The target is a nuclear transport factor 2 family protein.

Target sequence: MVASGQENLETVLIDFLGALRRADQEAMRAVLDPDVTWQGLREGWVCHGPDEVIDTLQQGLEQRRDVSALEFIRAGDRVVMGVRGPALDHIDGEPLGGQIFNVFTLRNGRIIRIEDHRLQAEALQSAGVEGDPGWR

Starting minibinder sequence: MRENLMKIVLEHGAYIEIEDDEIEIRSFPGISYIFIEVEDGIVTLWWTENGKEYEIRIYDNEDTDKAIELLKRLLLN

Here is the predicted structure of the unmutated complex.
């Protein structure tokens, strides 16, 4: 059975991001597919496997990269998350303008791919979403 | 620690009220201001924690009650 967009949103928001907020690496690992990949903003910025994903997120926490706002859109087997915060003016020398977008791809209740995009339109296109009248 | 505070709030009777397109959350120890707004199928949660303001917004909801329940679960998680 294919998980609904609602179930996929729950997995990302509650199971994964909730675990991140608690610093619960075991819980985060349980939500990540063993072969998960995270493609950053540049071609060479790639995490392979849950350990590299978790290490990257923990490094962000250690640098006190607090976010102030999250936005979510369901798109079938994908969830698009917009992230805003004052620390997002730059990441490792890459100018961002205060926000970044992540596309999560899910299969069987686990995250199998994370993609970073600078623009919401790029993230929505990658997620296969045609036009979003709810964008503000 | 935050999870423990949310569980303590539930045990001591704090609650979330929802009326029409706006939701006001009265009191949670450790969290001083929580507000949920519903507008045009968009559900937005604002809260203040340790003097900082935070926001989560979920777009394109066919059933805003489900989005509200998800955000309530996040606060309690």
């Amino acid at each position: 059975m294919v998980a609904s967009g609602q179930e996929n949103l729950e997995t990302v928001l509650i199971d994964f991001l909730g675990a991140l907020r608690r610093a619960d690496q075991e819980a985060m690992r349980a939500v990540l597919d063993p072969d998960v990949t995270w493609q950053g903003l540049r071609e060479g910025w790639v995490c392979h496997g849950p350990d590299e994903v978790i290490d990257t997120l923990q490094q962000g926490l250690e640098q006190r990269r607090d976010v102030s706002a999250l936005e979510f859109i369901r798109a079938g087997d994908r969830v698009v998350m917009g992230v805003r915060g004052p620390a997002l003016d730059h990441i490792d020398g890459e100018p961002l303008g205060g926000q970044i977008f992540n596309v999560f791809t899910l299969r069987n209740g686990r995250i199998i791919r994370i993609e970073d995009h600078r623009l919401q339109a790029e993230a929505l296109q990658s997620a296969g979403v045609e036009g979003d009248p709810g964008w503000r | 620690m935050r999870e423990n505070l949310m569980k303590i709030v539930l045990e001591h009777g704090a609650y979330i009220e929802i009326e029409d397109d706006e939701i006001e959350i009265r009191s949670f120890p450790g969290i001083s201001y929580i507000f949920i707004e519903v507008e045009d199928g968009i559900v937005t949660l604002w809260w203040t924690e340790n003097g900082k303001e935070y926001e989560i917004r979920i777009y394109d909801n066919e059933d805003t009650d489900k989005a509200i329940e998800l955000l309530k679960r996040l606060l309690l998680n």

All structures and binding effects here are model predictions, and none was measured experimentally.

## Candidate 1: position 74

The first candidate had tyrosine in place of Leu74, which lay in the binder's second helix and packed against target Ile14. The predicted binding verdict was favorable, and this became the working design. Tyr74 contacted Leu13, Leu17, Gly18 and Arg21 along the target's helix, with a backbone hydrogen bond to Arg21, and binder Glu49 gained a salt bridge to that arginine. The larger ring probably covered more of this partly hydrophobic surface.

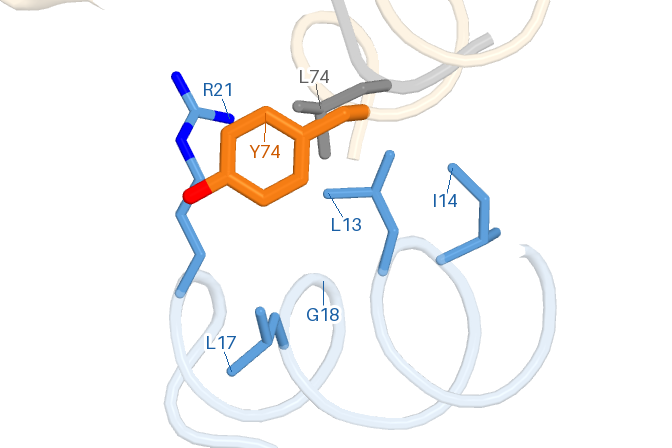
Tyrosine in place of Leu74 near target Leu13, Leu17, Gly18 and Arg21, with the old side chain gray, the new one orange and target residues blue. Each close-up shows one of several predicted models, with close polar atoms joined by dashes; the text counts only contacts that most of the models share.

## Candidate 2: positions 55, 59 and 74

Asparagine went in place of Glu55, leucine in place of Tyr59 and arginine in place of Tyr74. The first two sat in the binder's fifth strand, whose backbone paired with a target strand; Tyr59 also touched target Glu71, Ile73 and Trp135. Introducing these replacements was predicted to lower binding sharply. The pose shifted, Leu59 missed target Trp135, and the new arginine put positive charge beside target Arg21. Repulsion and lost aromatic packing may both have contributed.

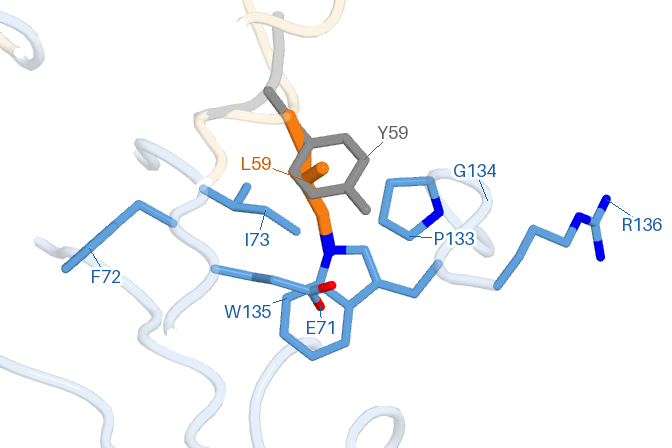
Leucine in place of Tyr59, with target Glu71, Ile73 and Trp135.

## Candidate 3: positions 49, 53 and 54

Lysine went in place of both Glu49, the fourth-strand partner of target Arg21, and Glu53, with histidine in place of Tyr54. The latter two only grazed the target around Ser68. Once these were made, the modelled interaction was undermined. His54 hydrogen-bonded to the backbone of target Val67, but Lys49 found no partner and Tyr74 lost some packing. Reversing the charge near target Arg21 was a plausible cause.

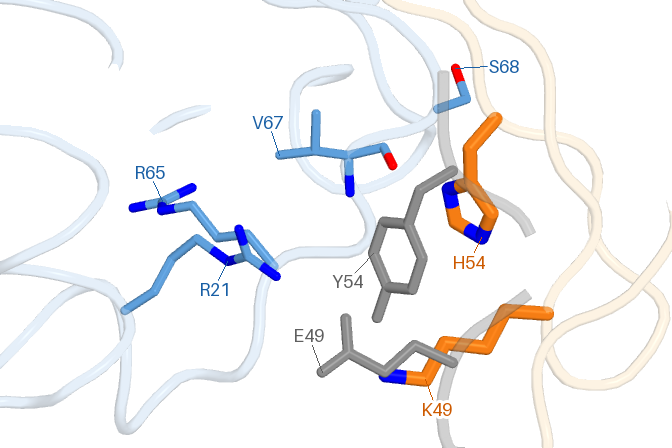
Histidine in place of Tyr54 and lysine in place of Glu49, with target Arg21, Val67 and Ser68.

## Candidate 4: positions 47, 61 and 74

This candidate had glutamate in place of Trp47, which brushed target Arg21, glutamine in place of Asn61, a loop residue hydrogen-bonded to target Arg74, and methionine in place of Tyr74. Modelled with the target, it seemed a far weaker binder. No reliable pose emerged, so contacts could not explain the result.

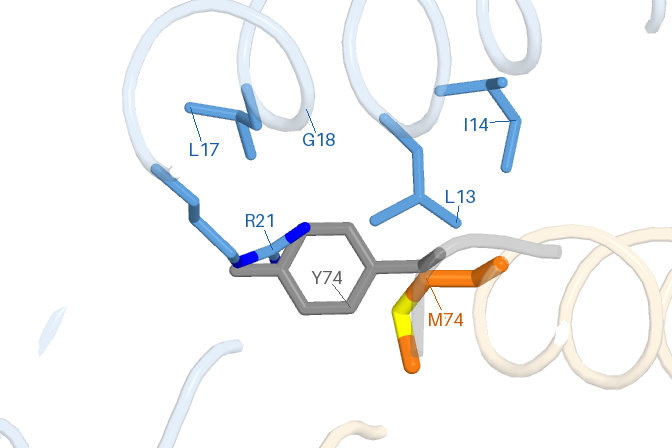
Methionine in place of Tyr74, with target Leu13, Leu17 and Arg21.

## Candidate 5: positions 49, 52 and 61

Arginine in place of Glu49, aspartate in place of Lys52 and alanine in place of Asn61 altered the partners of target Arg21, Asp66 and Arg74, respectively. The computed verdict was unfavorable. Both salt bridges and the hydrogen bond disappeared, probably because the reversed charges now matched their former partners' and alanine's side chain cannot hydrogen-bond.

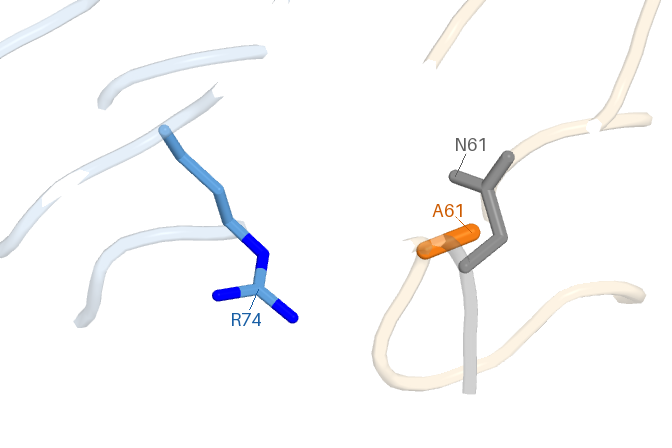
Alanine in place of Asn61, with target Arg74.

## Candidate 6: position 49

Threonine in place of Glu49, the partner of target Arg21, was the only replacement. Introducing it lowered predicted binding. Thr49 made no lasting contact and Tyr74 lost touch with target Gly18, although binder Glu39 gained a salt bridge to target Arg136. This isolated a preference for glutamate, likely because threonine is too short and lacks the charge to pair with the arginine.

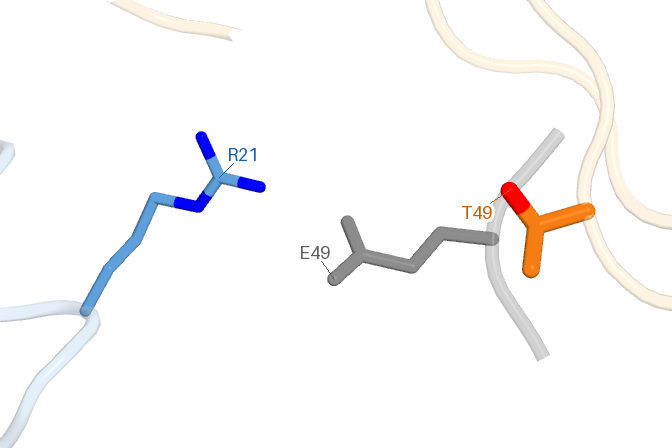
Threonine in place of Glu49, with target Arg21.

## Candidate 7: positions 54, 56 and 60

Leucine went in place of the lightly engaged Tyr54, phenylalanine in place of Ile56, which packed on target Leu70 and Phe72, and glutamine in place of Asp60, a loop residue whose backbone bonded to target Arg74. With these made, the predicted interaction was roughly preserved, and the working design stayed. Leu54 packed on target Ser68, Phe56 added target Leu13, and Gln60 traded its bond for contact with target Pro133. The hydrophobic patch apparently had room for a ring.

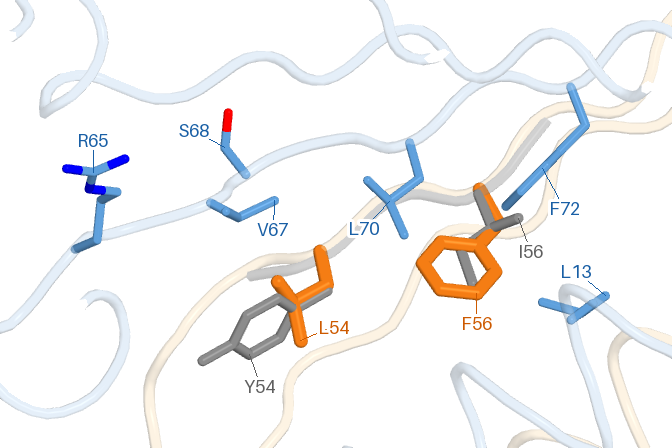
Phenylalanine in place of Ile56 and leucine in place of Tyr54, with target Leu13, Ser68, Leu70 and Phe72.

## Candidate 8: positions 49, 52 and 60

Tryptophan in place of Glu49 and asparagine in place of Lys52 changed the two salt-bridging residues, while tyrosine in place of Asp60 changed the loop beside target Arg74. The modelled variant appeared a much weaker binder. Tyr60 reached target Pro133 and Gly134, but both bridges and some Tyr74 packing were lost, which probably outweighed that gain.

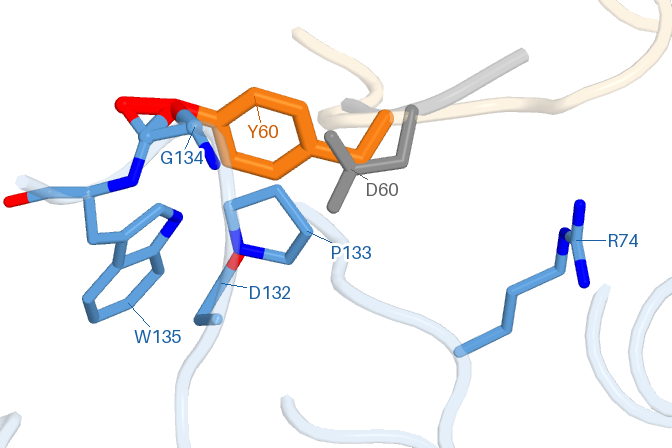
Tyrosine in place of Asp60, with target Arg74, Pro133 and Gly134.

## Candidate 9: positions 58, 59 and 61

Valine went in place of Ile58, which packed on target Leu9 and Phe72, glutamine in place of Tyr59, the contact for target Trp135, and serine in place of Asn61, the partner of target Arg74. The predicted verdict went against them. Gln59 hydrogen-bonded to target Glu71 but lost Trp135, Val58 hardly reached its neighbors, and Ser61 had no steady contact. The smaller side chains likely left the interface underfilled.

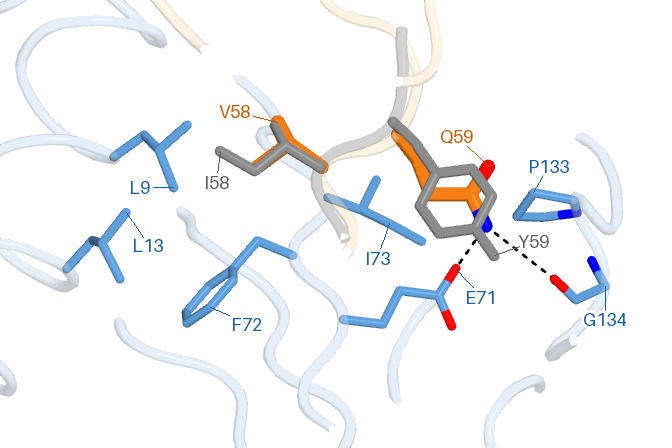
Glutamine in place of Tyr59 and valine in place of Ile58, with target Leu9, Glu71, Phe72 and Ile73.

## Candidate 10: positions 55, 66 and 75

Asparagine went in place of the strand-pairing Glu55, glutamine in place of Lys66, which touched target Gln6, and arginine in place of Leu75, whose backbone bonded to target Arg21. Introducing them left predicted binding about intact, and they were not kept. Asn55 retained the backbone bonds to target Ser68 and Leu70, which need no particular side chain, and Gln66 still touched target Gln6. Arg75 lost its bond and the Glu49 and Lys52 bridges vanished; the contacts did not explain why that cost so little.

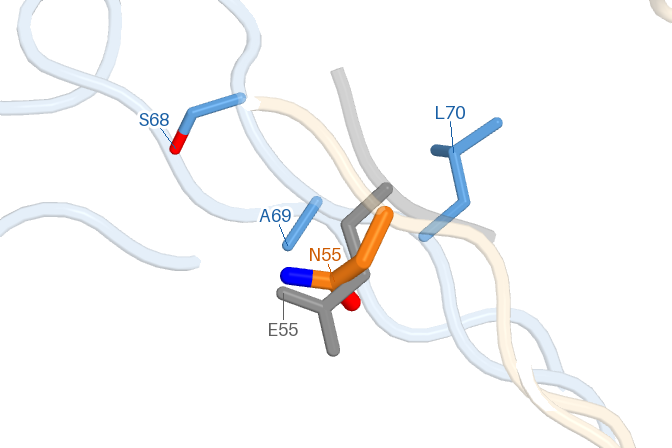
Asparagine in place of Glu55, with target Ser68, Ala69 and Leu70.

## Candidate 11: positions 59, 70 and 71

Histidine went in place of Tyr59 on the paired strand. In the second helix, isoleucine went in place of Leu70, which packed on target Leu9 and Glu10, and arginine in place of Leu71, which grazed target Leu13. Once these were made, the predicted interaction was severely undermined, with no trustworthy pose to inspect. A charge amid hydrophobic packing was one possible cause.

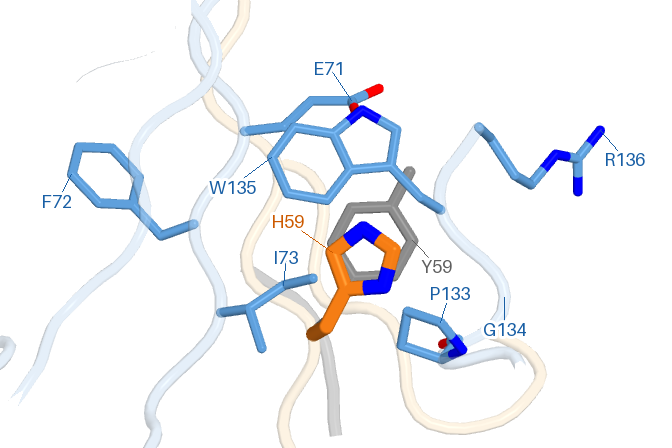
Histidine in place of Tyr59, with target Glu71, Ile73 and Trp135.

## Candidate 12: positions 39, 60 and 77

This candidate had valine in place of Glu39, a third-strand residue without steady target contact, glycine in place of Asp60 beside target Arg74, and glutamine in place of the terminal Asn77, which rested on target Arg22. In the model it seemed a stronger binder, and it became the working design. Gln77 hydrogen-bonded to target Arg22, Gly60 kept the backbone bond, and Val39 remained unengaged. Binder Tyr54 and Leu70 gained packing on target Ser68 and Ile14, respectively. Glutamine's reach or glycine's flexibility may have helped, but neither was isolated.

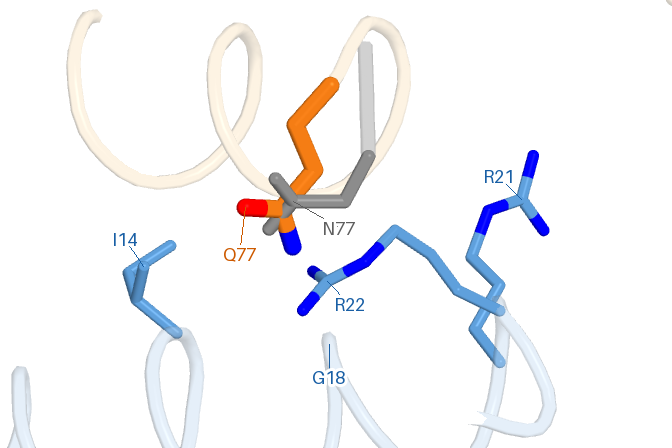
Glutamine in place of Asn77, with target Arg21 and Arg22.

## Candidate 13: positions 61, 62 and 67

Valine went in place of Asn61, the partner of target Arg74, and threonine in place of both loop residue Glu62 and helix residue Ala67, neither in steady target contact. The computed verdict was unfavorable. Val61 and Thr62 merely brushed target Arg74, as Thr67 did target Gln6. Losing the asparagine's hydrogen bond was the likeliest cost.

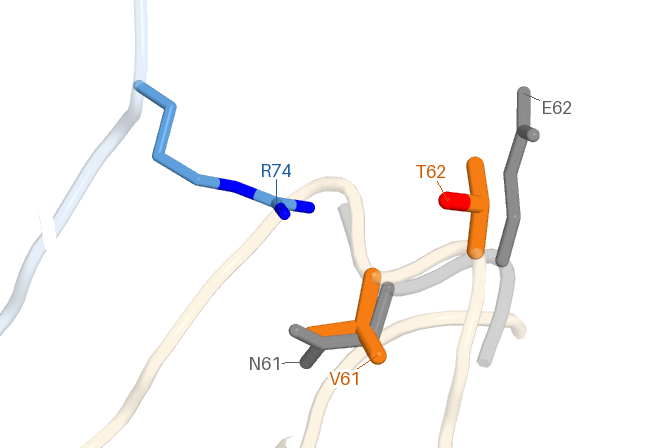
Valine in place of Asn61 and threonine in place of Glu62, with target Arg74.

## Candidate 14: positions 52, 58 and 60

Alanine went in place of Lys52, the partner of target Asp66, methionine in place of Ile58, which touched target Leu9 and Phe72, and aspartate in place of Gly60 beside target Arg74. Introducing these was predicted to lower binding greatly. The salt bridge went, Met58 lost target Phe72, and although Asp60 kept its backbone bond, Tyr59 and Asn61 lost theirs to target Arg74. Losses along the whole strand probably added up.

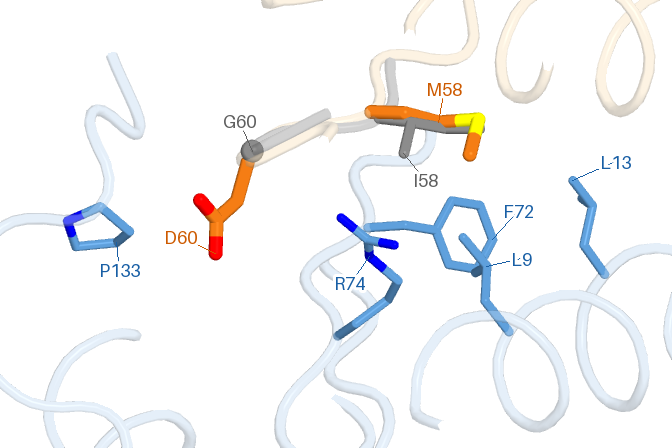
Methionine in place of Ile58 and aspartate in place of Gly60, with target Leu9, Phe72 and Arg74.

## Candidate 15: positions 31, 60 and 61

Glutamate went in place of Ile31, a loop residue grazing target Arg21, and tryptophan in place of both Gly60 and Asn61, each bonded to target Arg74. With these made, the modelled interaction was greatly weakened. Glu31 found no partner, and positions 59 to 61 all lost their bonds to target Arg74, though binder Glu62 and Lys66 gained salt bridges. Two bulky rings probably fitted this loop poorly.

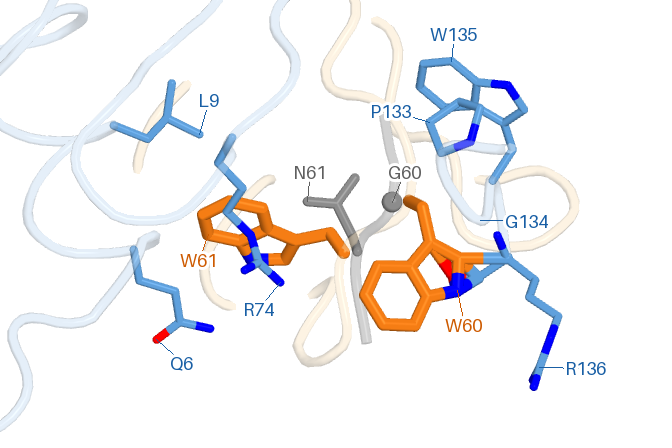
Tryptophan in place of Gly60 and Asn61, with target Arg74 and Trp135.

## Candidate 16: positions 49, 54 and 70

Glutamine went in place of the salt-bridging Glu49, threonine in place of Tyr54, which packed on target Ser68, and tyrosine in place of Leu70, which covered target Leu9, Glu10 and Ile14. The modelled variant looked a far weaker binder. Gln49 still hydrogen-bonded to target Arg21, but Thr54 made only slight contact, Tyr70 traded leucine's packing for target Gln6 and Leu13, and Asn61 lost its bond. The ring may have disturbed the fit between the helices.

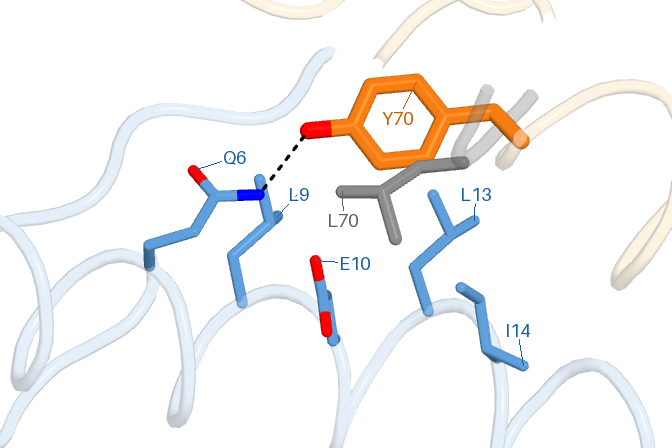
Tyrosine in place of Leu70, with target Gln6, Leu9, Leu13 and Ile14.

## Candidate 17: positions 47, 53 and 61

Tyrosine went in place of Trp47 and arginine in place of Glu53, residues that grazed target Arg21 and Ser68, respectively, with glutamate in place of Asn61, the partner of target Arg74. The predicted verdict was strongly unfavorable. Glu61 formed a salt bridge with that arginine, while Tyr59 lost its backbone bond to it and Tyr47 left the interface. These contacts did not account for so large a drop.

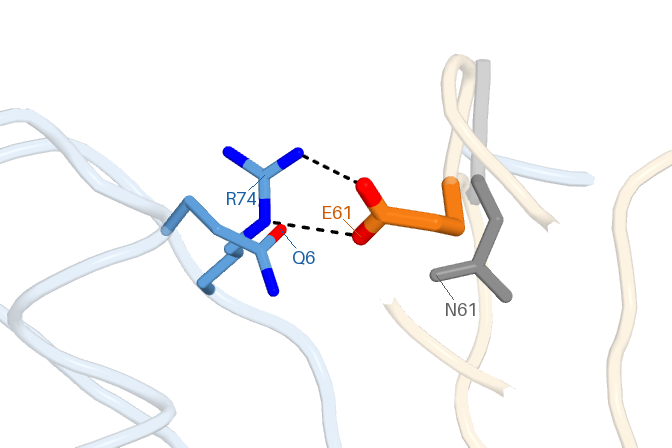
Glutamate in place of Asn61, with target Gln6 and Arg74.

## Candidate 18: positions 49, 61 and 70

Aspartate in place of Glu49 and valine in place of Asn61 altered the partners of target Arg21 and Arg74, and histidine in place of Leu70 altered the contact with the target's helix. Introducing them lowered predicted binding steeply. Asp49 kept the charge but seemed too short to bridge, and Val61 lost the hydrogen bond. His70 bonded to target Gln6 but left Leu9 and Ile14, probably a poor exchange of hydrophobic for polar contact.

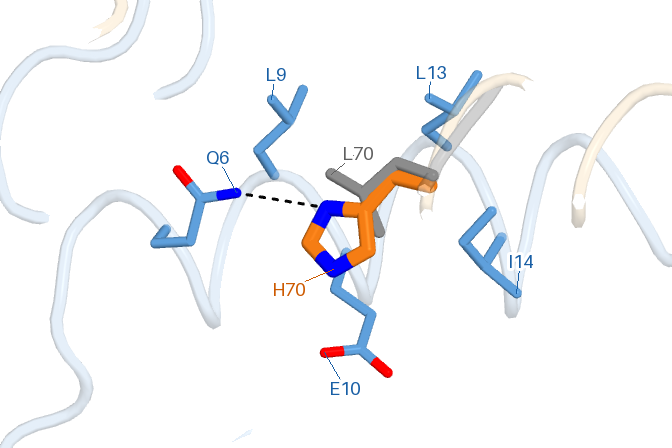
Histidine in place of Leu70, with target Gln6, Leu9, Glu10 and Ile14.

## Candidate 19: positions 41, 55 and 72

Arginine went in place of loop residue Gly41 and leucine in place of helix residue Lys72, neither in steady target contact, with aspartate in place of the strand-pairing Glu55. Once these were made, the predicted interaction was strengthened, and this became the working design. Arg41 and neighboring Ile42 packed against target Arg136, Asp55 preserved the pairing, and Leu72 stayed off the interface. The new packing may have helped despite the like charges, though no replacement was isolated.

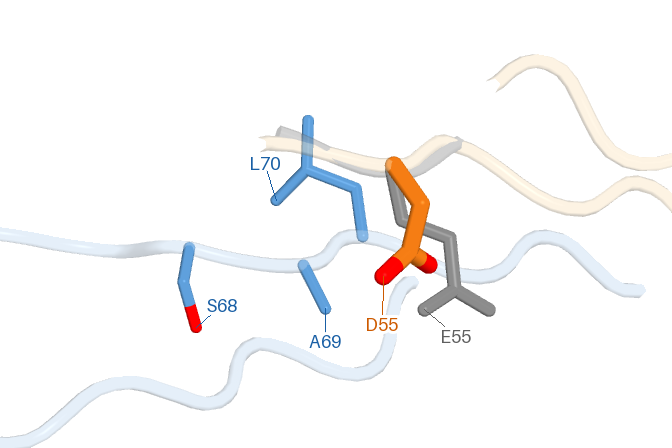
Aspartate in place of Glu55, with target Ser68, Ala69 and Leu70.

## What the predictions favor

Candidate 19 was the best overall, with a confidently modelled interface and far better predicted binding than the start. It carried Val39, Arg41, Asp55, Gly60, Leu72, Tyr74 and Gln77.

Final sequence: MRENLMKIVLEHGAYIEIEDDEIEIRSFPGISYIFIEVVDRIVTLWWTENGKEYDIRIYGNEDTDKAIELLLRYLLQ

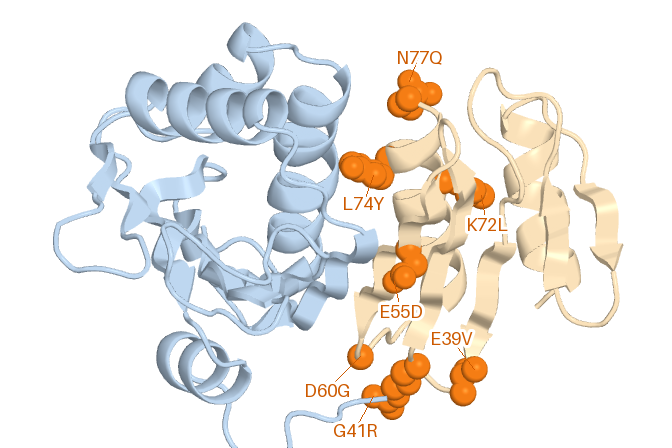
The final complex, with the target pale blue, the binder pale orange and side chains that differ from the start as orange spheres.

The predictions favored a binder strand paired through positions 55, 57 and 59 with target Ser68, Leu70 and Phe72, alongside a helix covering the target from Leu9 to Arg21. Single replacements supported tyrosine over leucine at binder position 74 and glutamate over threonine at 49, both near target Arg21.

The remaining preferences came from combined replacements and were less certain. On the binder, they were isoleucine or phenylalanine at 56, isoleucine at 58 and leucine at 70 for hydrophobic packing, tyrosine at 59 to reach target Trp135, asparagine at 61 for target Arg74, and lysine at 52 for target Asp66. Position 55 accepted several polar side chains, and packing on target Arg136 accompanied the final gain. The predictions argued against positive charge at 49 or 74, polar rings at 70, paired bulky residues at 60 and 61, and giving up established packing for a new polar contact.